Interviewer: The starting design is a nanobody against a DUF559 domain-containing protein from Bacteroidota.

Target: MNEEQKDPETEKPGYITANPKSYGFIKQMRDHLKDNPTEAEKVLWKYLRRKQTGYKVRRQHIIDDFITDFVCLSKKLVIEIDGKIHLQQKEYDRLRTARLNELGYQVIRFTNEEVLAKPDRIKAKIKEYLDEIEDN

Starting nanobody: QVQLVESGGGLVQAEGSLRLSCLVSGDLFNSFYLGWYRQAPGKQREFVARIFQNGSISYADSVRGRFTISKDNSKKTLYLQMGSLQPEDTAVYYCRLRATDDYWGQGTQVTVSS

The predicted pose of the binder on its target:
Amino acid sequence: MNEEQKDPETEKPGYITANPKSYGFIKQMRDHLKDNPTEAEKVLWKYLRRKQTGYKVRRQHIIDDFITDFVCLSKKLVIEIDGKIHLQQKEYDRLRTARLNELGYQVIRFTNEEVLAKPDRIKAKIKEYLDEIEDN
Amino acid sequence: QVQLVESGGGLVQAEGSLRLSCLVSGDLFNSFYLGWYRQAPGKQREFVARIFQNGSISYADSVRGRFTISKDNSKKTLYLQMGSLQPEDTAVYYCRLRATDDYWGQGTQVTVSS
């Protein structure tokens, strides 16, 4: 039994939460999105990075077959900013949320306008959500 | 326009049971969580129970084992089954919908007589 591939302290946790059959292809798209954030994503990341909510938040993190805008893995909270071009249909949003819920995650969404107008308020709301989720 | 309407409150004897309902109008029923809170006279509103988007449930310690929260997505209705009721459970019970905005119902009175 080889246990060396289970050393997560030095590696990105993306491969732990991702579907291993699709990870290679999705990783390339994730790296592009990570290098090319929207204005709203840049603004919100400034408020979420470095555990400013009190929790580790990751950006453009892969869960199963999905690239999430932001996620707190310890609380299983996915945070999405509306307005991404590839998410045009409400049906995709419902299926995406249902799949993430099956994996134990919750999904909250903000509009680009909300984030850009008052990002400190959005950070505070995210902290409230994180605090309200119980640890196990 | 989201509205929350509680029902099912009333007067009940100690050790009795009641079932509260909260009908949610609008499209936000399956948001971050739905929950129940209560406020006794002269006290602050306190958490009772909540059910999250992913189906996980939390209870206040004072009601764990006696109360059961559930929801019916097709009826857009949140429930609180209250058993083994005691006089200290007397309060106005409020339904809460936690989404991007925070929504509250008008409350329903529960009175437990000894």
């Amino acid at each position: 039994m080889n246990e060396e591939q289970k050393d997560p302290e030095t590696e990105k946790p993306g491969y732990i939460t991702a579907n291993p059959k699709s990870y290679g292809f999705i990783k390339q798209m994730r790296d592009h999105l990570k290098d090319n954030p929207t204005e709203a994503e840049k603004v919100l990341w400034k408020y979420l990075r470095r555990k400013q909510t009190g929790y580790k938040v990751r950006r453009q993190h892969i869960i199963d077959d999905f690239i999430t805008d932001f996620v707190c893995l310890s609380k299983k909270l996915v945070i999405e900013i509306d307005g991404k071009i590839h998410l045009q249909q409400k049906e995709y949003d419902r299926l995406r949320t249902a799949r993430l819920n099956e994996l134990g995650y919750q999904v909250i969404r903000f509009t680009n306008e909300e984030v850009l107008a008052k990002p400190d308020r959005i950070k505070a709301k995210i902290k409230e959500y994180l605090d309200e989720i119980e640890d196990n | 326009q989201v509205q929350l309407v509680e029902s099912g409150g009333g007067l009940v004897q100690a050790e009795g049971s009641l079932r509260l309902s909260c009908l949610v109008s609008g499209d936000l029923f399956n948001s971050f969580y739905l929950g129940w809170y209560r406020q006794a006279p002269g006290k602050q509103r306190e958490f009772v129970a909540r059910i999250f988007q992913n189906g996980s449930i939390s209870y206040a310690d004072s009601v764990r084992g006696r109360f059961t929260i559930s929801k019916d997505n097709s009826k857009k209705t949140l429930y609180l089954q209250m058993g083994s009721l005691q006089p200290e459970d007397t309060a106005v019970y409020y339904c809460r919908l936690r989404a991007t905005d925070d929504y509250w119902g008008q409350g329903t009175q529960v009175t437990v007589s000894s």

How does it sit?

Designer: Nothing here has been made or assayed, so every structure and outcome is a prediction. Numbering runs sequentially along each chain, without an antibody scheme. In CDR1, the binder's F32 rests against target Q106, I108, Y129 and I133. Its CDR2 meets the strand around Q106, and CDR3 lies along the helix carrying K125, E128, Y129 and E132. Binder Y33, R50 and R98 all converge on E132.

Interviewer: What does R50Y+Q53V do in CDR2?

Designer: That variant comes out far behind the start in the prediction, with no reliable pose. Tyrosine cannot form R50's salt bridge to target E132, and valine cannot supply Q53's side-chain hydrogen bonds to target N101 and the V107 backbone. Either loss could be responsible.

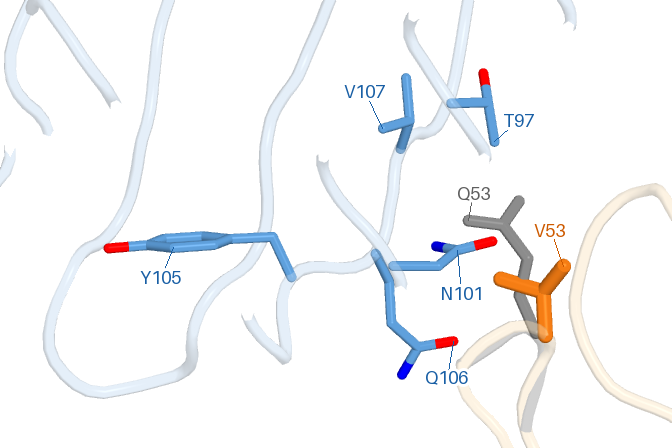
Q53V laid onto the earlier pose near target N101, Q106 and V107, with the old side chain gray, the new one orange and target residues blue. Only one of the repeated predictions is pictured each time, with dashes for its possible hydrogen bonds; some don't hold up in repeat predictions, and the text doesn't count them.

Interviewer: And F32V?

Designer: It is expected to be a weaker binder than the start. Valine keeps target I108 and Y129 but loses Q106 and I133, so it is probably too short to span this largely hydrophobic patch.

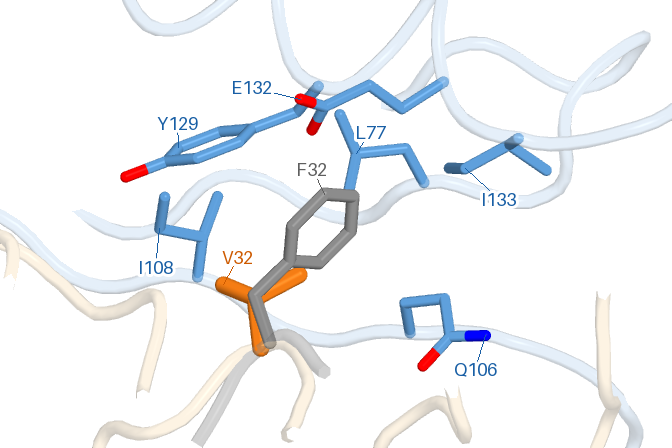
F32V among target Q106, I108, Y129 and I133.

Interviewer: What about A99P in CDR3?

Designer: It is inferior by the score. The backbone hydrogen bond to target Y129 survives, so the contacts don't explain the drop. Proline's rigidity may suit the loop poorly.

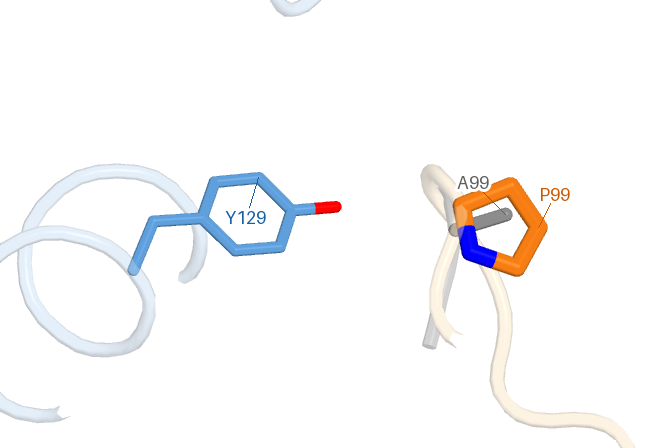
A99P beside target Y129.

Interviewer: How does R50A fare?

Designer: The prediction puts it far behind. Alanine removes the salt bridge to target E132, and no dependable pose remains. This suggests that a positive side chain here anchors the binder.

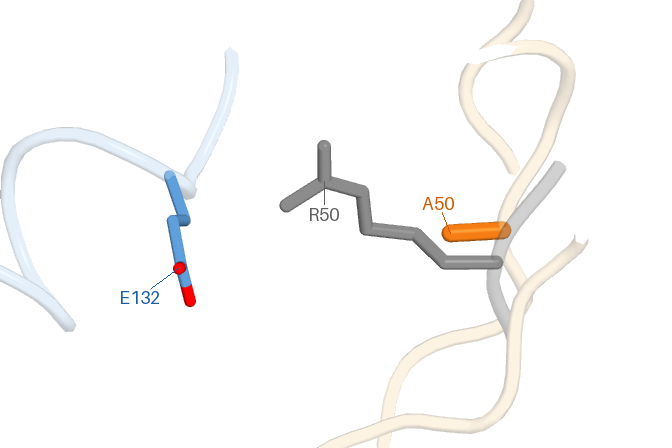
R50A near target E132.

Interviewer: And Y33S in CDR1?

Designer: A much weaker binder is expected, and its placement is uncertain. Tyrosine both lay against target E132 and hydrogen-bonded to it. Serine has a hydroxyl too, but presumably lacks the reach and bulk.

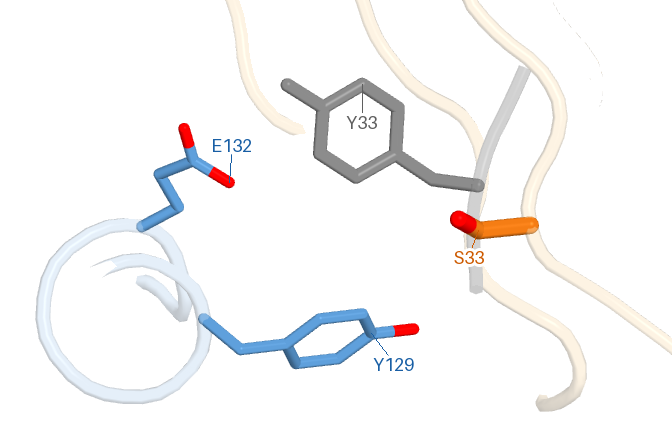
Y33S near target Y129 and E132.

Interviewer: What about Y33N?

Designer: By the score it is inferior to the start, though less severely than serine. Asparagine only grazes target Q106, Y129 and E132, so a small polar group seems a poor substitute for the ring.

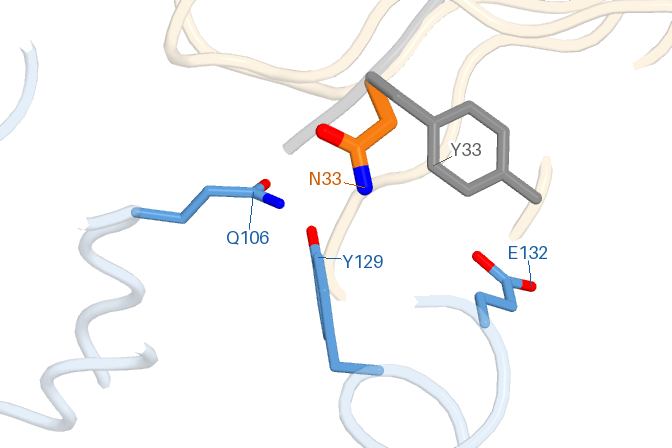
Y33N with target Q106, Y129 and E132.

Interviewer: What happens with F32L?

Designer: It comes out ahead in the prediction and becomes the running best. Leucine keeps phenylalanine's contacts with target Q106, I108, Y129 and I133. Nearby, binder F29 gains target D93 and R109, and binder N30 hydrogen-bonds to the R109 backbone. Leucine may be long enough to cover the patch yet compact enough to let CDR1 settle.

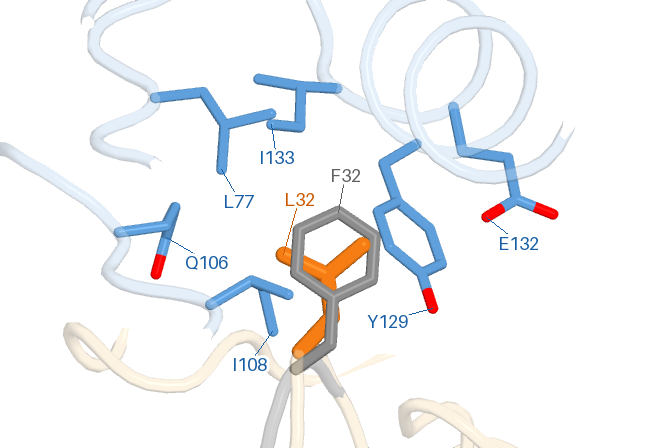
F32L among target Q106, I108, Y129 and I133.

Interviewer: On that design, what does S58N+T100Q do?

Designer: This variant is expected to be a stronger binder, and both mutations carry forward. In CDR2, position 58 only brushes target E134 either way. In CDR3, Q100 keeps threonine's contacts with target F110 and the K125 side of the helix, and adds a hydrogen bond to E114 and one from its backbone to Y129. Glutamine's longer reach is a plausible cause, but neither mutation is tried alone.

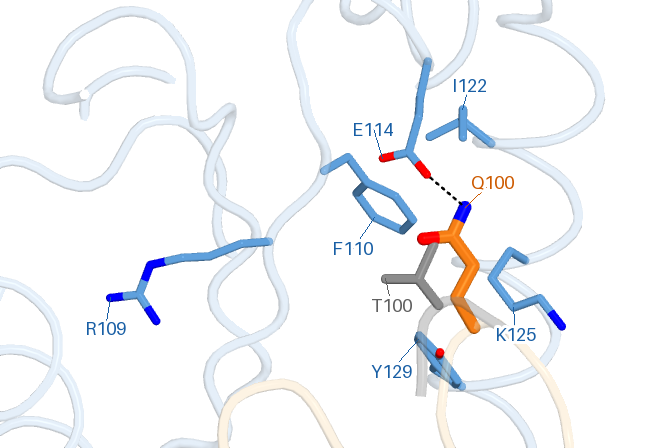
T100Q with target F110, E114, K125 and Y129.

Interviewer: And L32Q+R98Y?

Designer: It is far inferior by the score, with no trustworthy pose. Glutamine puts a polar group where leucine met target Y129 and I133, while tyrosine gives up R98's salt bridges to target E128 and E132. Their effects cannot be separated.

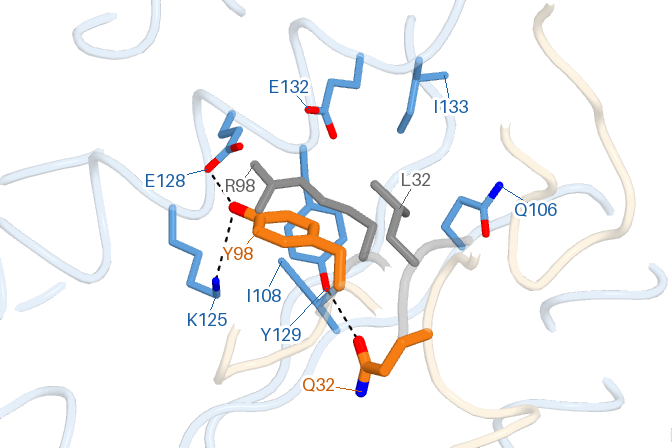
R98Y and L32Q near target Q106, E128, Y129, E132 and I133.

Interviewer: How about S31L+S56N, in CDR1 and CDR2?

Designer: That pair falls far behind the running best in the prediction. The serines only skimmed target I108 and Q106, and neither replacement holds a steady contact. Binder F29 loses target D93 and R94, and binder Q100 loses its backbone bond to Y129, so the harm may be indirect.

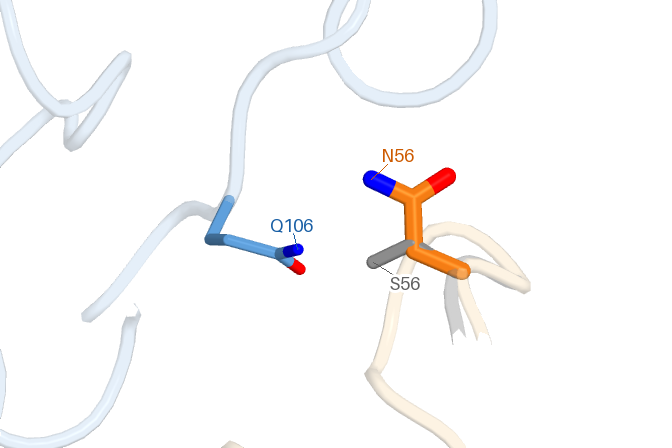
S56N near target Q106.

Interviewer: What does R50K do?

Designer: It is about level by the score, so it is not kept. In the running best, R50 hydrogen-bonds to the backbone of target E132, and lysine does the same. Either long, positive side chain appears to serve here.

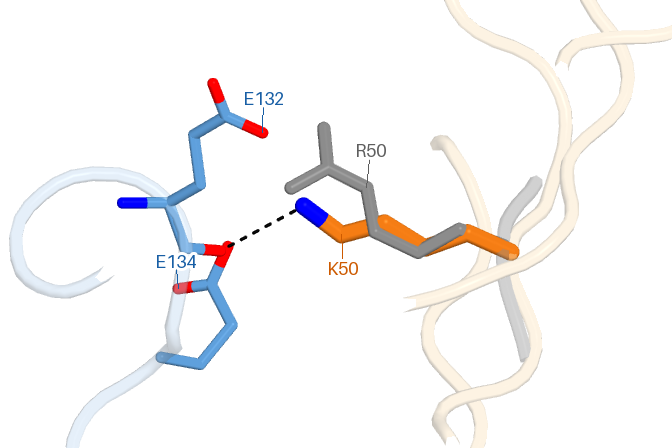
R50K near target E132 and E134.

Interviewer: And R50K+R98L?

Designer: This variant is superior by the score and becomes the running best. Leucine keeps R98's packing on target Y129 and E132 without placing a positive charge near K125. R98's salt bridges go, but binder R96 takes over those to E128 and E132, and K50 gains one to E132. Since R50K alone changes little, R98L probably drives the gain, though it may depend on the lysine.

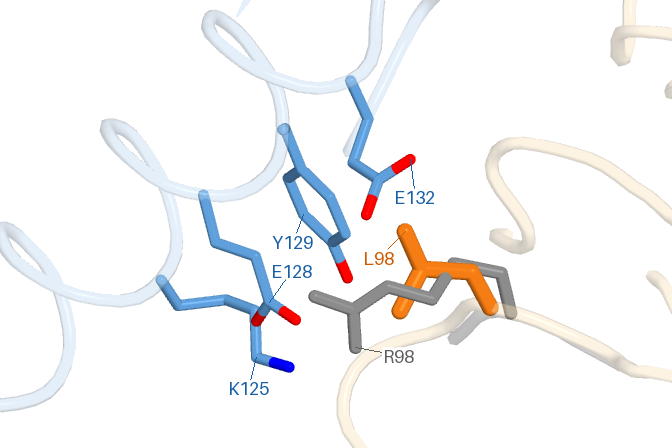
R98L with target K125, E128, Y129 and E132.

Interviewer: What if L32F+K50R restores those two starting residues?

Designer: The result is expected to be a much weaker binder. Phenylalanine touches the same target residues as leucine, and arginine keeps the E132 salt bridge but not the backbone bond. Binder F29 loses target D93 and R94, and N30 loses its bond to R109. That fits the idea that leucine helps seat CDR1, although arginine may share the blame.

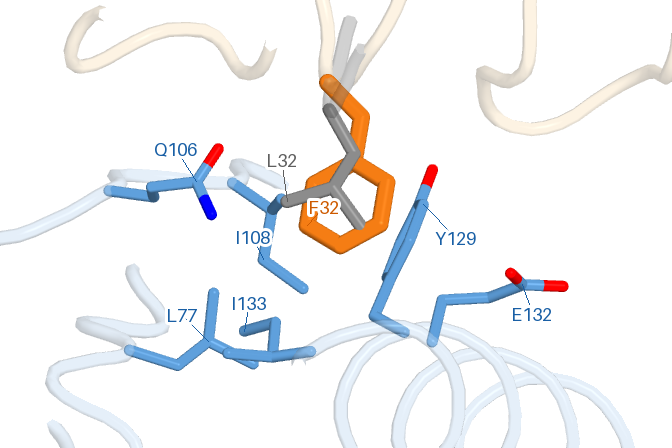
L32F among target Q106, I108, Y129 and I133.

Interviewer: And L32W?

Designer: In the prediction it comes out far behind. Tryptophan keeps target Y129 but trades Q106 and I133 for I108, F110 and K125. The same F29 and N30 contacts disappear, suggesting that the large ring displaces the loop.

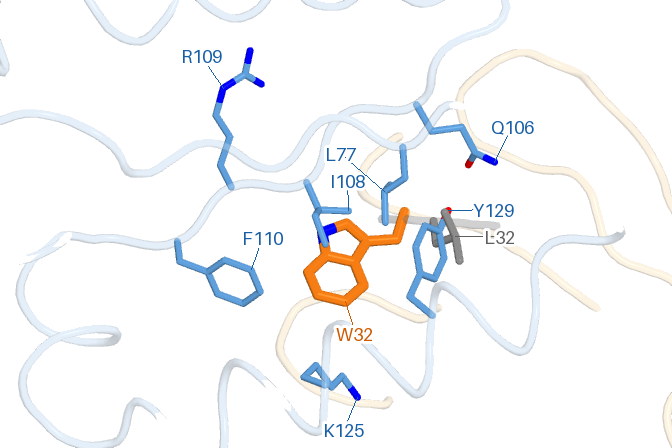
L32W with target I108, F110, K125 and Y129.

Interviewer: What about N54T+R96T?

Designer: By the score it is far inferior, and no convincing pose emerges. In CDR2, N54 hydrogen-bonded to target Q106 and the G104 backbone, while in CDR3, R96 paired with target E128 and E132. Threonine has neither the amide nor the charge, and either loss could matter.

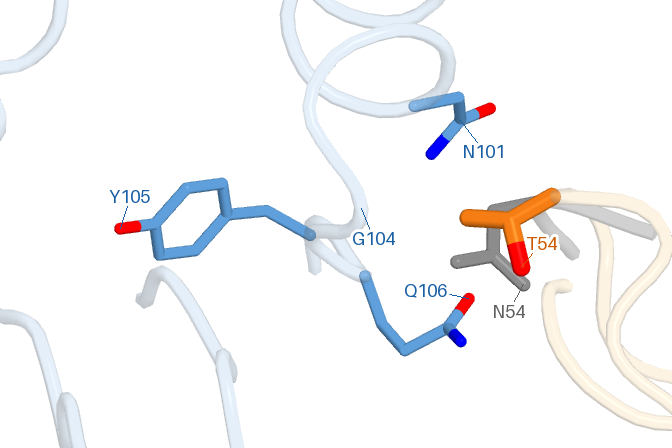
N54T laid onto the earlier pose near target N101, G104 and Q106.

Interviewer: How does L32D+R96N do?

Designer: A much weaker binder is expected, again without a settled pose. Aspartate brings negative charge to a hydrophobic patch near target E132, and asparagine cannot replace R96's salt bridges. Both are plausible causes.

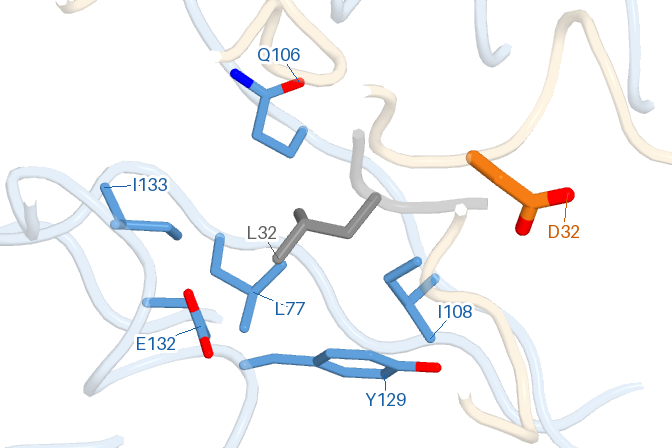
L32D laid onto the earlier pose near target Y129, E132 and I133.

Interviewer: And F29V+R96K?

Designer: The prediction places it behind the running best. F29 lay against target D93, R94 and R109, whereas valine makes no lasting contact. Lysine keeps R96's charge but not its pairing with E128 and E132. Shorter reach at either position might explain the drop.

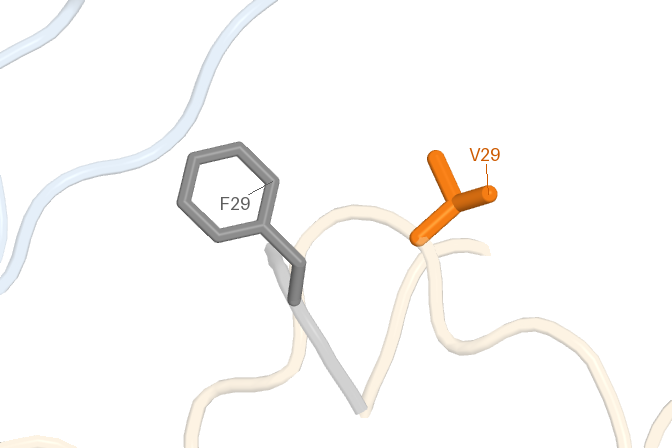
F29V with the old binder laid onto the new pose and no target residue close enough to be drawn.

Interviewer: What does Y33M do?

Designer: It comes out about even in the prediction and is not carried forward. Methionine lies against target E132 without tyrosine's hydrogen bond, while binder Y37 gains one to that glutamate. Taken with serine and asparagine, this suggests that bulk matters more at position 33 than a hydroxyl.

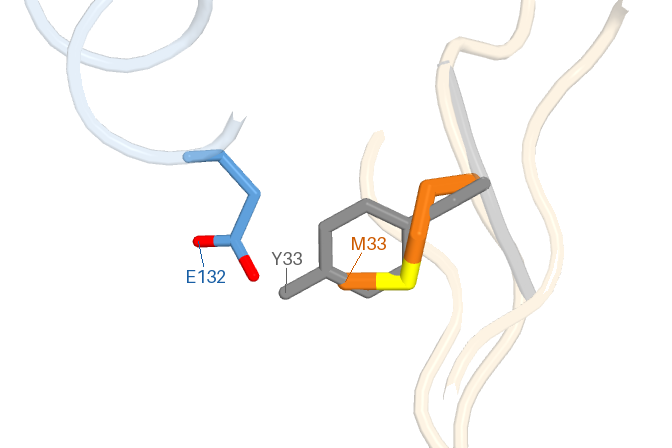
Y33M beside target E132.

Interviewer: Which design is best overall?

Designer: The one carrying F32L+R50K+S58N+R98L+T100Q. It is expected to be a much stronger binder than the start, and its interface is modelled with confidence.

Final nanobody: QVQLVESGGGLVQAEGSLRLSCLVSGDLFNSLYLGWYRQAPGKQREFVAKIFQNGSINYADSVRGRFTISKDNSKKTLYLQMGSLQPEDTAVYYCRLLAQDDYWGQGTQVTVSS

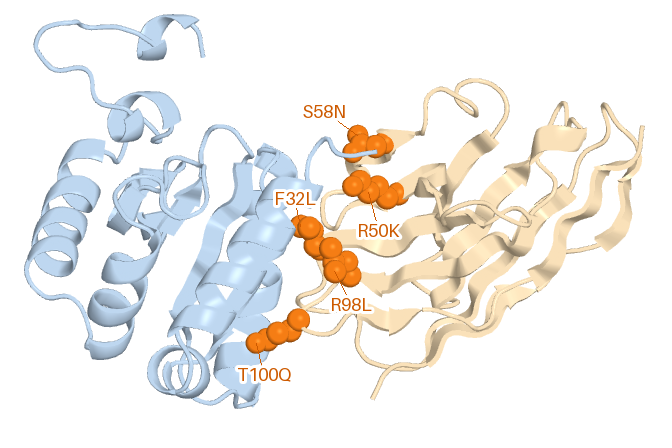
The whole final complex, with the target pale blue, the binder pale orange and the side chains that differ from the start as orange spheres.

Interviewer: So what does this target want from a binder?

Designer: The predictions favor leucine at binder position 32, against target Q106, Y129 and I133, with F29 and N30 seated at target R109. Around target E132 they favor a positive side chain at 50 and a bulky one at 33. Leucine at 98 suits Y129 when R96 pairs with E128 and E132. Q53 and N54 supply amides for the region from N101 to V107, and Q100 reaches E114, though these positions, like 29 and 96, are only ever changed in pairs.

They disfavor valine or aromatic rings at 32, small polar residues at 33, alanine at 50 and proline at 99. Less certainly, they argue against polar or acidic residues at 32, replacing R96, and enlarging S31 and S56 together.